# Side-chain swaps in a nanobody against a Bacteroidales START-like domain-containing protein

Target: MTKEKFHIEYDMRNTPVAMLWSYISTAYGLKEWFADNARQTGKEVVLDWNGVEQTVQIVAIRTDKFVRYHWAEENDKSYFELRISQSELTDGTMLTVTDFAEPDDVEEAKDLWNYQIETLQRILGCV

Starting nanobody, numbered sequentially: EVQLVESGGGLVQAGGSLRLSCVASGIGKPLFVVAWYRQPPGNERDWVATIPFSLKSYADSVKGRFTVSRDNAKNTLYLQMNSLEPEDTATYYCWDILRNIWGQGTLVTVSS

Co-folded model of the target and the binder:
């Protein structure tokens, strides 16, 4: 019953904020790194992996700052969040992922995020 | 070459439990977007469960009875099946969605 909230910070180097924002906040962007395909109707985004669909709902959004997604099938208030910030040390762009998982699943969830964000970083030229 | 091998199937009485394993062999990281499917005798494959990221998603027919999990250190996906019913009789397959690789299946038979 008890999910654990966790955060992962990623260095997106000199990626422009508007560019990163377009990849994390739109179906067009998400289909490049997060899913094989994506389509959006209002606040719902249908994600597709090789014919397997899952729906997320945008539950909070602030342009160029963050977007929160809720898995439509979950009956709790969990979400994952993609948040853009600037590093005070480097002035570079940072992406913070917030997610929830049962304690036994947190390390596996982090591994999956690392894999997916590495793909995003490669697309954006950060690696 | 990357292969998926399911195990843990067998004969069980209704109300019983089984734990299926899906072991990935070959080269690579254990980070998968993965799913379980099943094929009842004489029927098409049916979706059972998917594990994308922080979500564990289940077919209505198995919610509350089946639980998926993974162990990256062992490159293994698990399906814990509780309160089994005769209608759960099927060959169970695991699927690495991102790599589009299926296992060969493991048979589960639930007797009444």
């Amino acid at each position: 019953m008890t999910k654990e909230k966790f955060h992962i910070e990623y260095d997106m180097r000199n990626t422009p904020v508007a560019m990163l924002w377009s990849y994390i906040s739109t179906a067009y962007g998400l289909k490049e790194w997060f899913a094989d395909n994506a389509r959006q109707t209002g606040k719902e985004v249908v994600l597709d992996w090789n014919g397997v669909e899952q729906t997320v709902q945008i539950v909070a959004i602030r342009t160029d700052k963050f977007v929160r997604y809720h898995w439509a099938e979950e009956n709790d208030k969990s979400y994952f969040e993609l948040r853009i910030s600037q590093s005070e040390l480097t002035d570079g762009t940072m992406l913070t992922v917030t997610d929830f998982a049962e304690p036994d699943d947190v390390e596996e969830a982090k591994d999956l995020w690392n894999y997916q964000i590495e793909t995003l970083q490669r697309i954006l030229g950060c690696v | 070459e990357v292969q998926l091998v399911e195990s843990g199937g067998g004969l069980v009485q209704a109300g019983g439990s089984l734990r299926l394993s899906c072991v990935a062999s070959g080269i690579g990281k254990p980070l998968f977007v993965v799913a379980w499917y099943r094929q009842p005798p004489g029927n098409e494959r049916d979706w059972v469960a998917t594990i994308p990221f922080s979500l564990k998603s289940y077919a209505d027919s198995v919610k509350g009875r089946f639980t998926v999990s993974r162990d990256n250190a062992k490159n293994t996906l698990y399906l814990q099946m509780n309160s089994l019913e005769p209608e759960d009789t099927a060959t169970y397959y695991c699927w690495d969605i991102l790599r589009n690789i299926w296992g060969q299946g493991t048979l589960v038979t639930v007797s009444s």

All structures and outcomes here are computed predictions, not measurements.

## Design 1: Phe32→Leu + Ser54→Thr

What follows from a smaller side chain in CDR1 and an extra methyl in CDR2?

Result: This design ranks far higher and becomes the working design. Thr54 keeps serine's hydrogen bond to target Asp99 and adds packing against target Ala109 and Leu112, plausibly through its methyl. Leu32, like phenylalanine, only grazes the target. Neither swap can take sole credit.

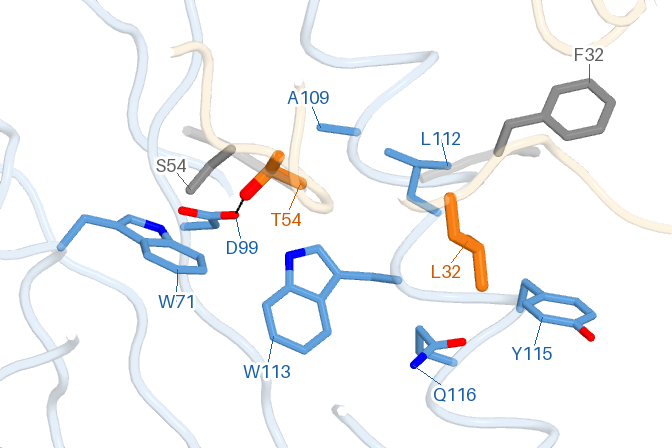
Ser54→Thr and Phe32→Leu near target Asp99, Ala109 and Leu112, with old side chains gray, new ones orange and target residues blue. Dashes in these pictures mark polar contacts in a single prediction; only those that persist from model to model count as bonds in the text.

## Design 2: Phe53→Met + Ser57→Thr

Does CDR2 need its aromatic ring?

Result: The ranking barely moves, so the working design stays. Flexible, nonpolar Met53 covers the same target residues as phenylalanine: Phe34, Leu112, Trp113 and Gln116. Thr57 trades a hydrogen bond to target Glu73 for packing.

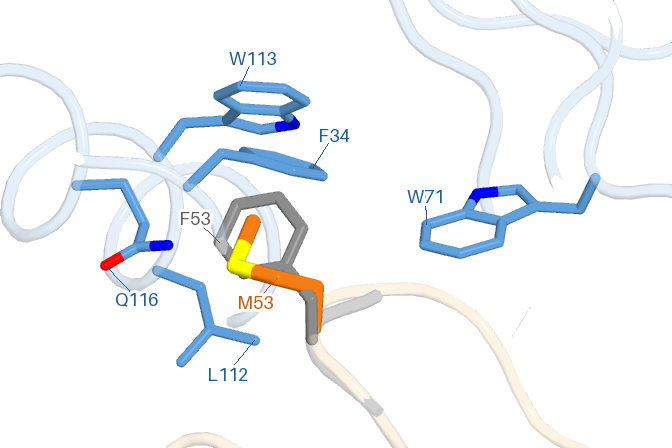
Phe53→Met among target Phe34, Leu112, Trp113 and Gln116.

## Design 3: Val33→Phe + Thr50→Met + Phe53→Ile

How do three hydrophobic replacements across CDR1 and CDR2 fare?

Result: They are predicted to weaken binding greatly and are dropped. Phe33 still meets target Trp49, and Met50 gains packing on target Val52. Ile53 exchanges target Leu112 for Trp71, while binder Pro30 also loses Leu112. Branching at 53 may fit poorly, though the three effects are inseparable.

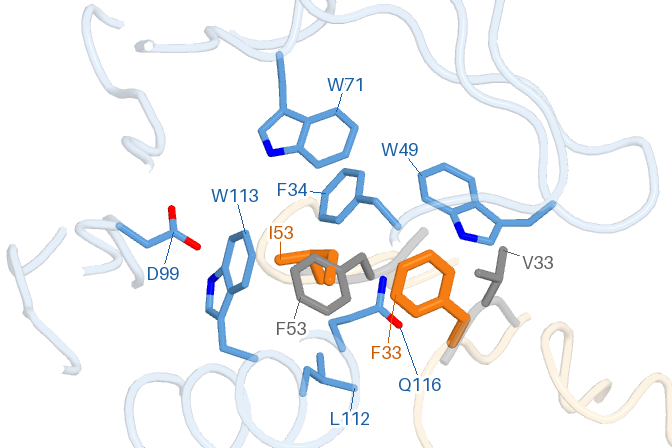
Phe53→Ile and Val33→Phe near target Phe34, Trp49, Trp71 and Leu112.

## Design 4: Phe53→Thr + Ser57→Thr

Can threonine serve at both CDR2 positions?

Result: The pair ranks far lower and is discarded. Thr53 meets target Trp49 and Trp71 but loses all of phenylalanine's partners, and Thr57 lets go of target Glu73. Only residue 53 differs from Design 2, suggesting that threonine is too short or polar there.

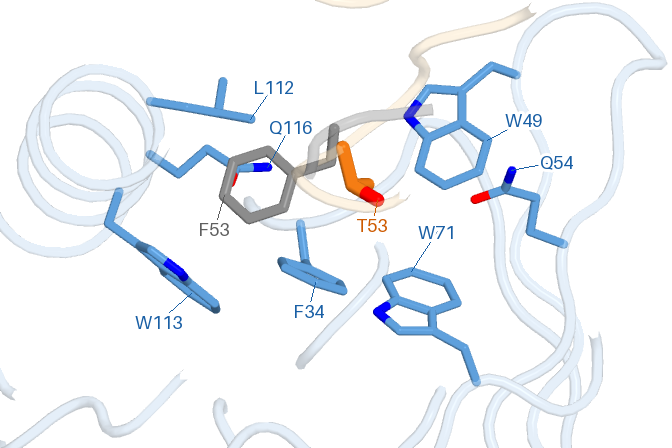
Phe53→Thr near target Phe34, Trp49, Trp71 and Trp113.

## Design 5: Pro52→Ile + Phe53→Met + Leu98→Val

What if methionine comes with aliphatic swaps in CDR2 and CDR3?

Result: The trio is predicted to strengthen binding and enters the working design. Ile52 retains target Trp49 and Gln54, and Val98 retains Trp49. Met53 keeps target Gln116 and trades its other partners for Trp71. Binder Arg70 gains a salt bridge to target Glu108, but Thr54 loses its hydrogen bond. These mixed changes leave the gain unexplained.

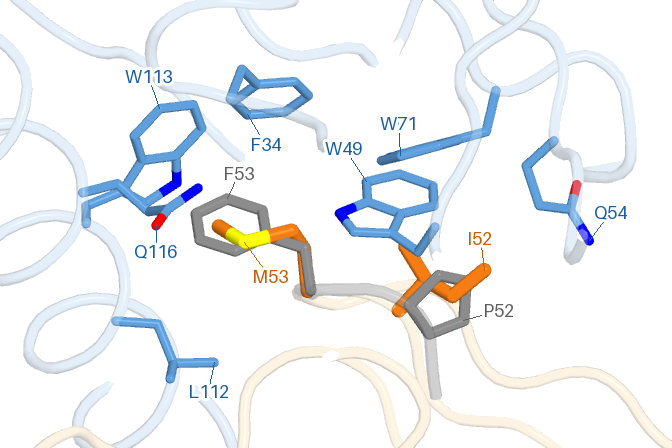
Phe53→Met and Pro52→Ile near target Trp49, Gln54, Trp71 and Gln116.

## Design 6: Leu32→Val + Leu55→Tyr + Ile97→Val

What happens with two shorter side chains and a new ring in CDR2?

Result: The design ranks about level and is not kept. All three retain their target partners, which may explain the tie: Tyr115 and Gln116 for Val32; Gln54, Trp71 and Glu74 for Tyr55; Trp49, Asn50 and Val52 for Val97.

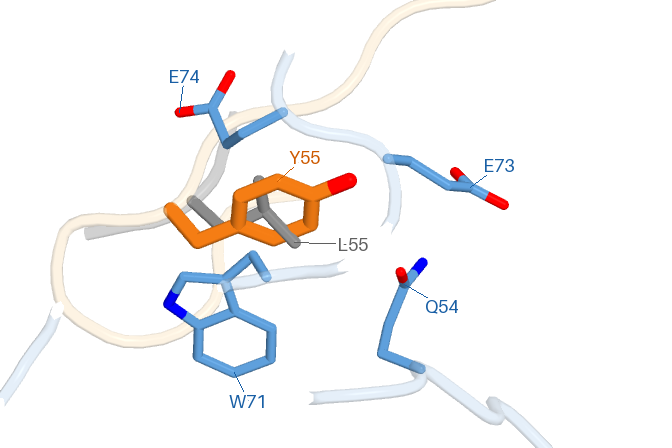
Leu55→Tyr beside target Gln54, Trp71 and Glu74.

## Design 7: Ile52→Trp + Lys56→Ile

How does CDR2 respond to more bulk and less charge?

Result: Predicted binding weakens, and both swaps are dropped. Trp52 adds target Val52 and Glu53 to its contacts, but Ile56 cannot form lysine's salt bridge to target Asp105. The lost charge pair, the bulky ring or both may be responsible.

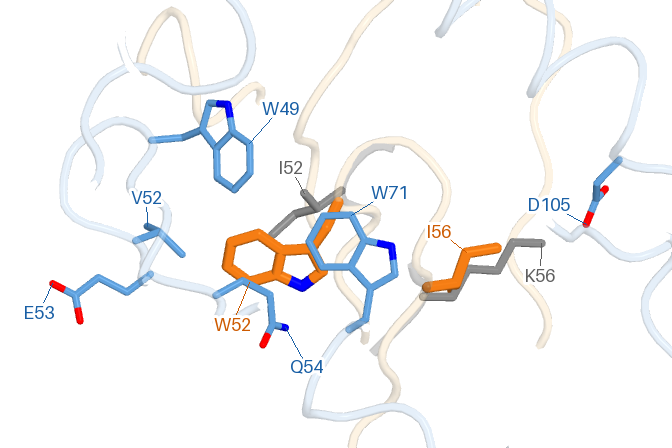
Ile52→Trp and Lys56→Ile near target Trp49, Val52, Glu53 and Asp105.

## Design 8: Leu32→Asn + Leu55→Pro

Can an amide and a proline replace two leucines?

Result: The working design stays, as this one ranks lower. Polar Asn32 gives up packing on target Tyr115 and Gln116, leaving only glancing contact. Pro55 keeps target Trp71 and Glu74 but falls short of Gln54.

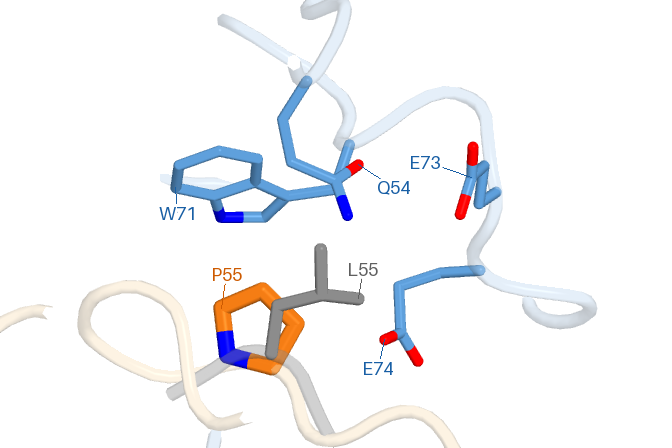
Leu55→Pro near target Gln54, Trp71 and Glu74.

## Design 9: Leu32→Asp + Leu55→Ile

What about an acid and leucine's isomer at the same positions?

Result: These also rank lower and are set aside. Asp32 loses the same packing as asparagine, and Ile55 likewise misses target Gln54. This suggests that 32 needs a hydrophobic surface, that 55 needs reach, or both.

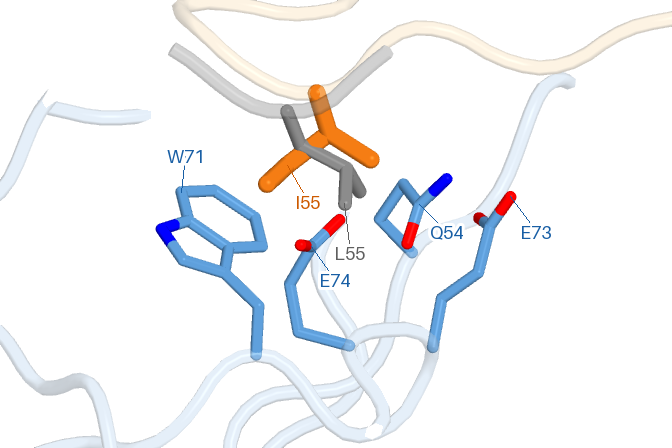
Leu55→Ile near target Gln54, Trp71 and Glu74.

## Design 10: Pro30→Leu + Leu32→Trp

Do larger hydrophobic residues in CDR1 matter?

Result: Predicted binding is essentially unchanged, and the leucine at 32 and proline at 30 stay. Leu30 loses target Tyr115 and just brushes Leu112. Trp32 holds Tyr115 but leaves target Gln116, so extra size brings no evident benefit.

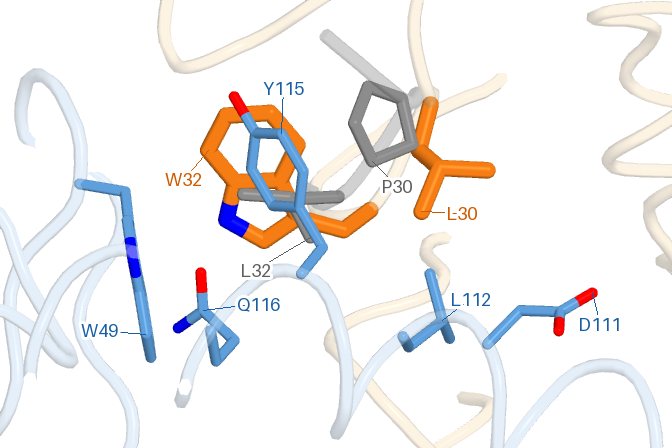
Leu32→Trp and Pro30→Leu near target Leu112, Tyr115 and Gln116.

## Design 11: Pro30→Tyr + Ser57→Asn

What do a ring in CDR1 and an amide in CDR2 contribute?

Result: Together they rank lower and are not adopted. Tyr30 extends proline's contact with target Tyr115 to Asp111 and Leu112, and Asn57 preserves the hydrogen bond to target Glu73. The contacts offer no clear reason for the decline.

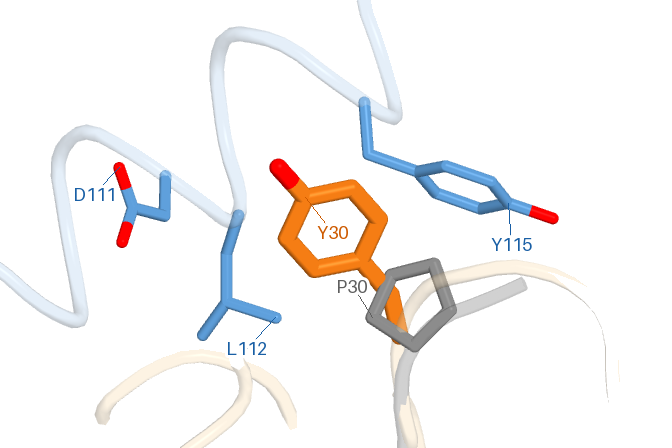
Pro30→Tyr beside target Asp111, Leu112 and Tyr115.

## Design 12: Ile52→Tyr + Leu55→Val

What if one CDR2 side chain grows while another shrinks?

Result: The swaps are predicted to weaken binding and are dropped. Tyr52 hydrogen-bonds to target Gln116, while its neighbor Met53 loses that residue. Val55 retains only target Trp71. Neither swapped residue still reaches target Gln54, a possible cost.

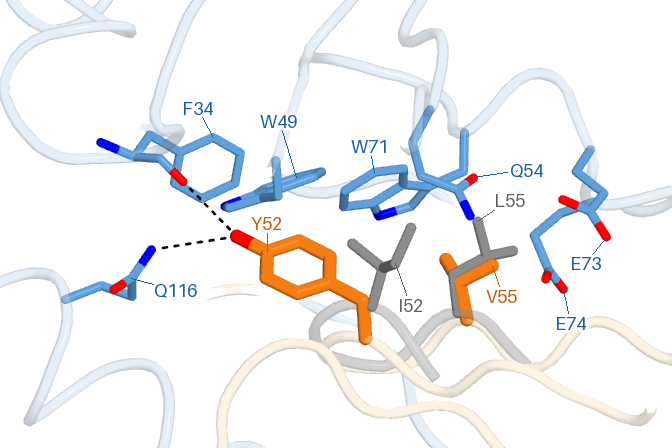
Ile52→Tyr and Leu55→Val near target Gln54, Trp71 and Gln116.

## Design 13: Val33→Tyr + Ser57→Asp

How do new polar groups in CDR1 and CDR2 behave?

Result: The ranking holds steady, and the working design stands. Tyr33 keeps target Trp49 and adds hydrogen bonds to target Gln116 and the Phe34 backbone. Asp57 bonds to target Gln54 but sits near negatively charged Glu73, so gains and repulsion may cancel.

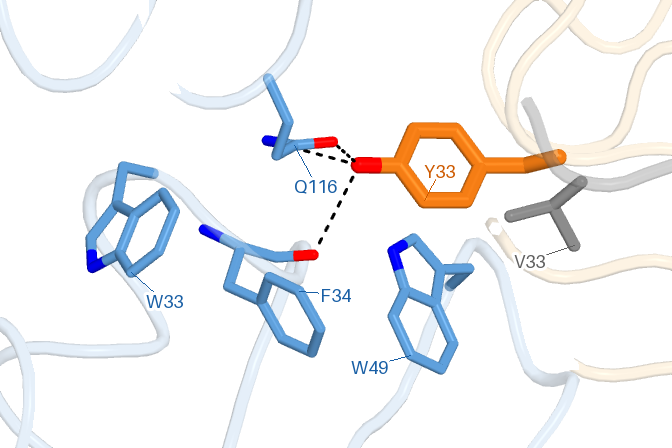
Val33→Tyr near target Phe34, Trp49 and Gln116.

## Design 14: Val33→Ala + Ser57→Thr

What about alanine and threonine at those positions?

Result: This pair ranks higher and becomes the working design. Ala33 still packs against target Trp49, and Thr57 replaces the hydrogen bond to target Glu73 with packing. A smaller residue at 33 may let the loops settle, but the contacts show no obvious cause.

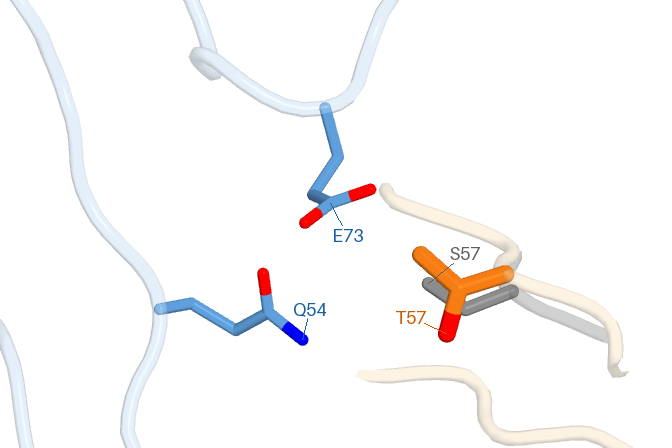
Ser57→Thr beside target Gln54 and Glu73.

## Design 15: Lys29→Tyr + Pro30→Ile + Met53→Gly

What follows from two CDR1 swaps and no side chain at 53?

Result: Predicted binding weakens, so none is kept. Tyr29 loses lysine's contact with target Tyr115, and Ile30 keeps Tyr115 but loses Leu112. Gly53 gives up methionine's packing on target Phe34, Trp71, Trp113 and Gln116, probably leaving a gap.

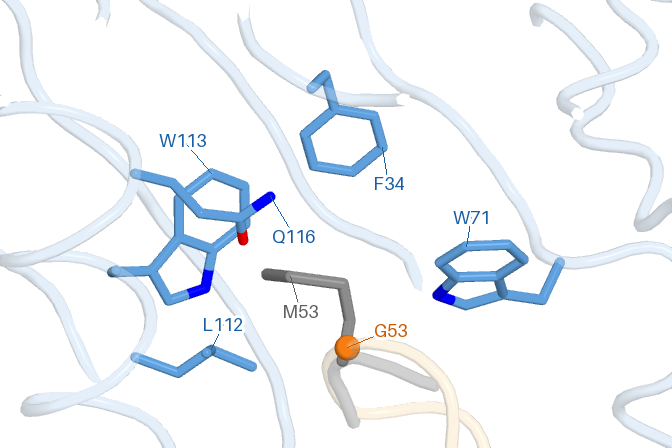
Met53→Gly among target Phe34, Trp71, Trp113 and Gln116.

## Design 16: Pro30→Ile + Met53→Asn + Val98→Gln

Can amides in CDR2 and CDR3, alongside Ile30, substitute for nonpolar packing?

Result: The design ranks lower and is discarded. Asn53 hydrogen-bonds to target Gln116, and Gln98 to target Asp36. However, Asn53 loses target Phe34 and Trp113, and Ile30 again loses Leu112. The new bonds apparently do not repay the lost packing.

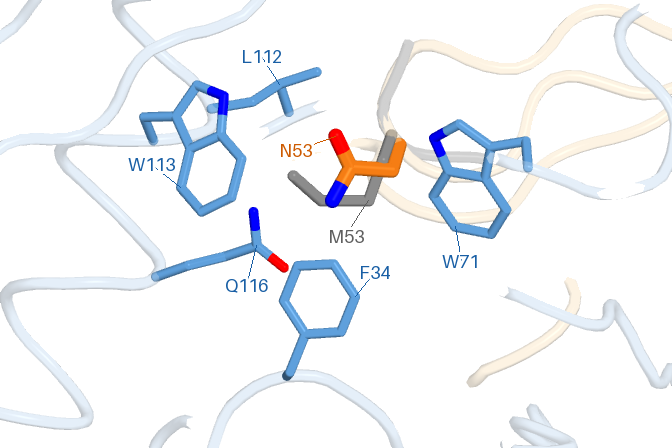
Met53→Asn among target Phe34, Trp71, Trp113 and Gln116.

## The final design

Design 14 is the best overall and ranks far higher than the start. It carries Phe32→Leu + Val33→Ala + Pro52→Ile + Phe53→Met + Ser54→Thr + Ser57→Thr + Leu98→Val.

Final sequence: EVQLVESGGGLVQAGGSLRLSCVASGIGKPLLAVAWYRQPPGNERDWVATIIMTLKTYADSVKGRFTVSRDNAKNTLYLQMNSLEPEDTATYYCWDIVRNIWGQGTLVTVSS

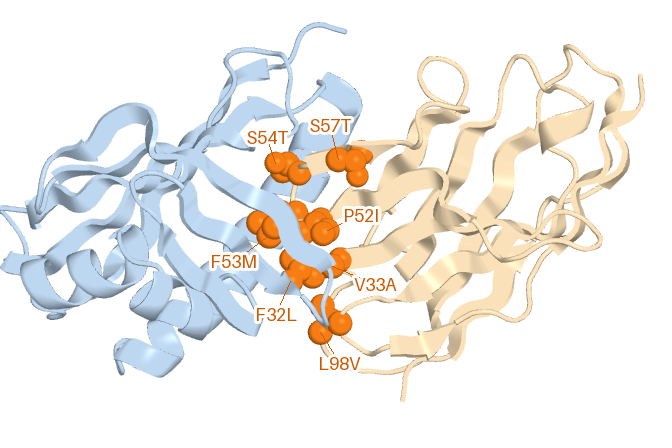
The final complex, with the target pale blue, the binder pale orange and side chains that differ from the start as orange spheres.

## What this target wants from a binder

The predictions favor nonpolar packing, though each preference is inferred from combined swaps. Binder position 53 suits methionine or phenylalanine against target Phe34, Trp113 and Gln116. Position 55 suits leucine or tyrosine, which span target Gln54, Trp71 and Glu74. Position 32 accepts hydrophobic residues of several sizes near target Tyr115 and Gln116, with Pro30 alongside.

Binder Ala33, Ile52, Ile97 and Val98 cover target Trp49, while Thr54 and Thr57 pack against target Ala109 and Glu73, respectively. Binder Lys56 and Arg70 supply positive charges for target Asp105 and Glu108.

The predictions disfavor designs with glycine, small polar residues or isoleucine at 53, large rings at 52, asparagine or aspartate at 32, proline, isoleucine or valine at 55, or loss of the charge at 56.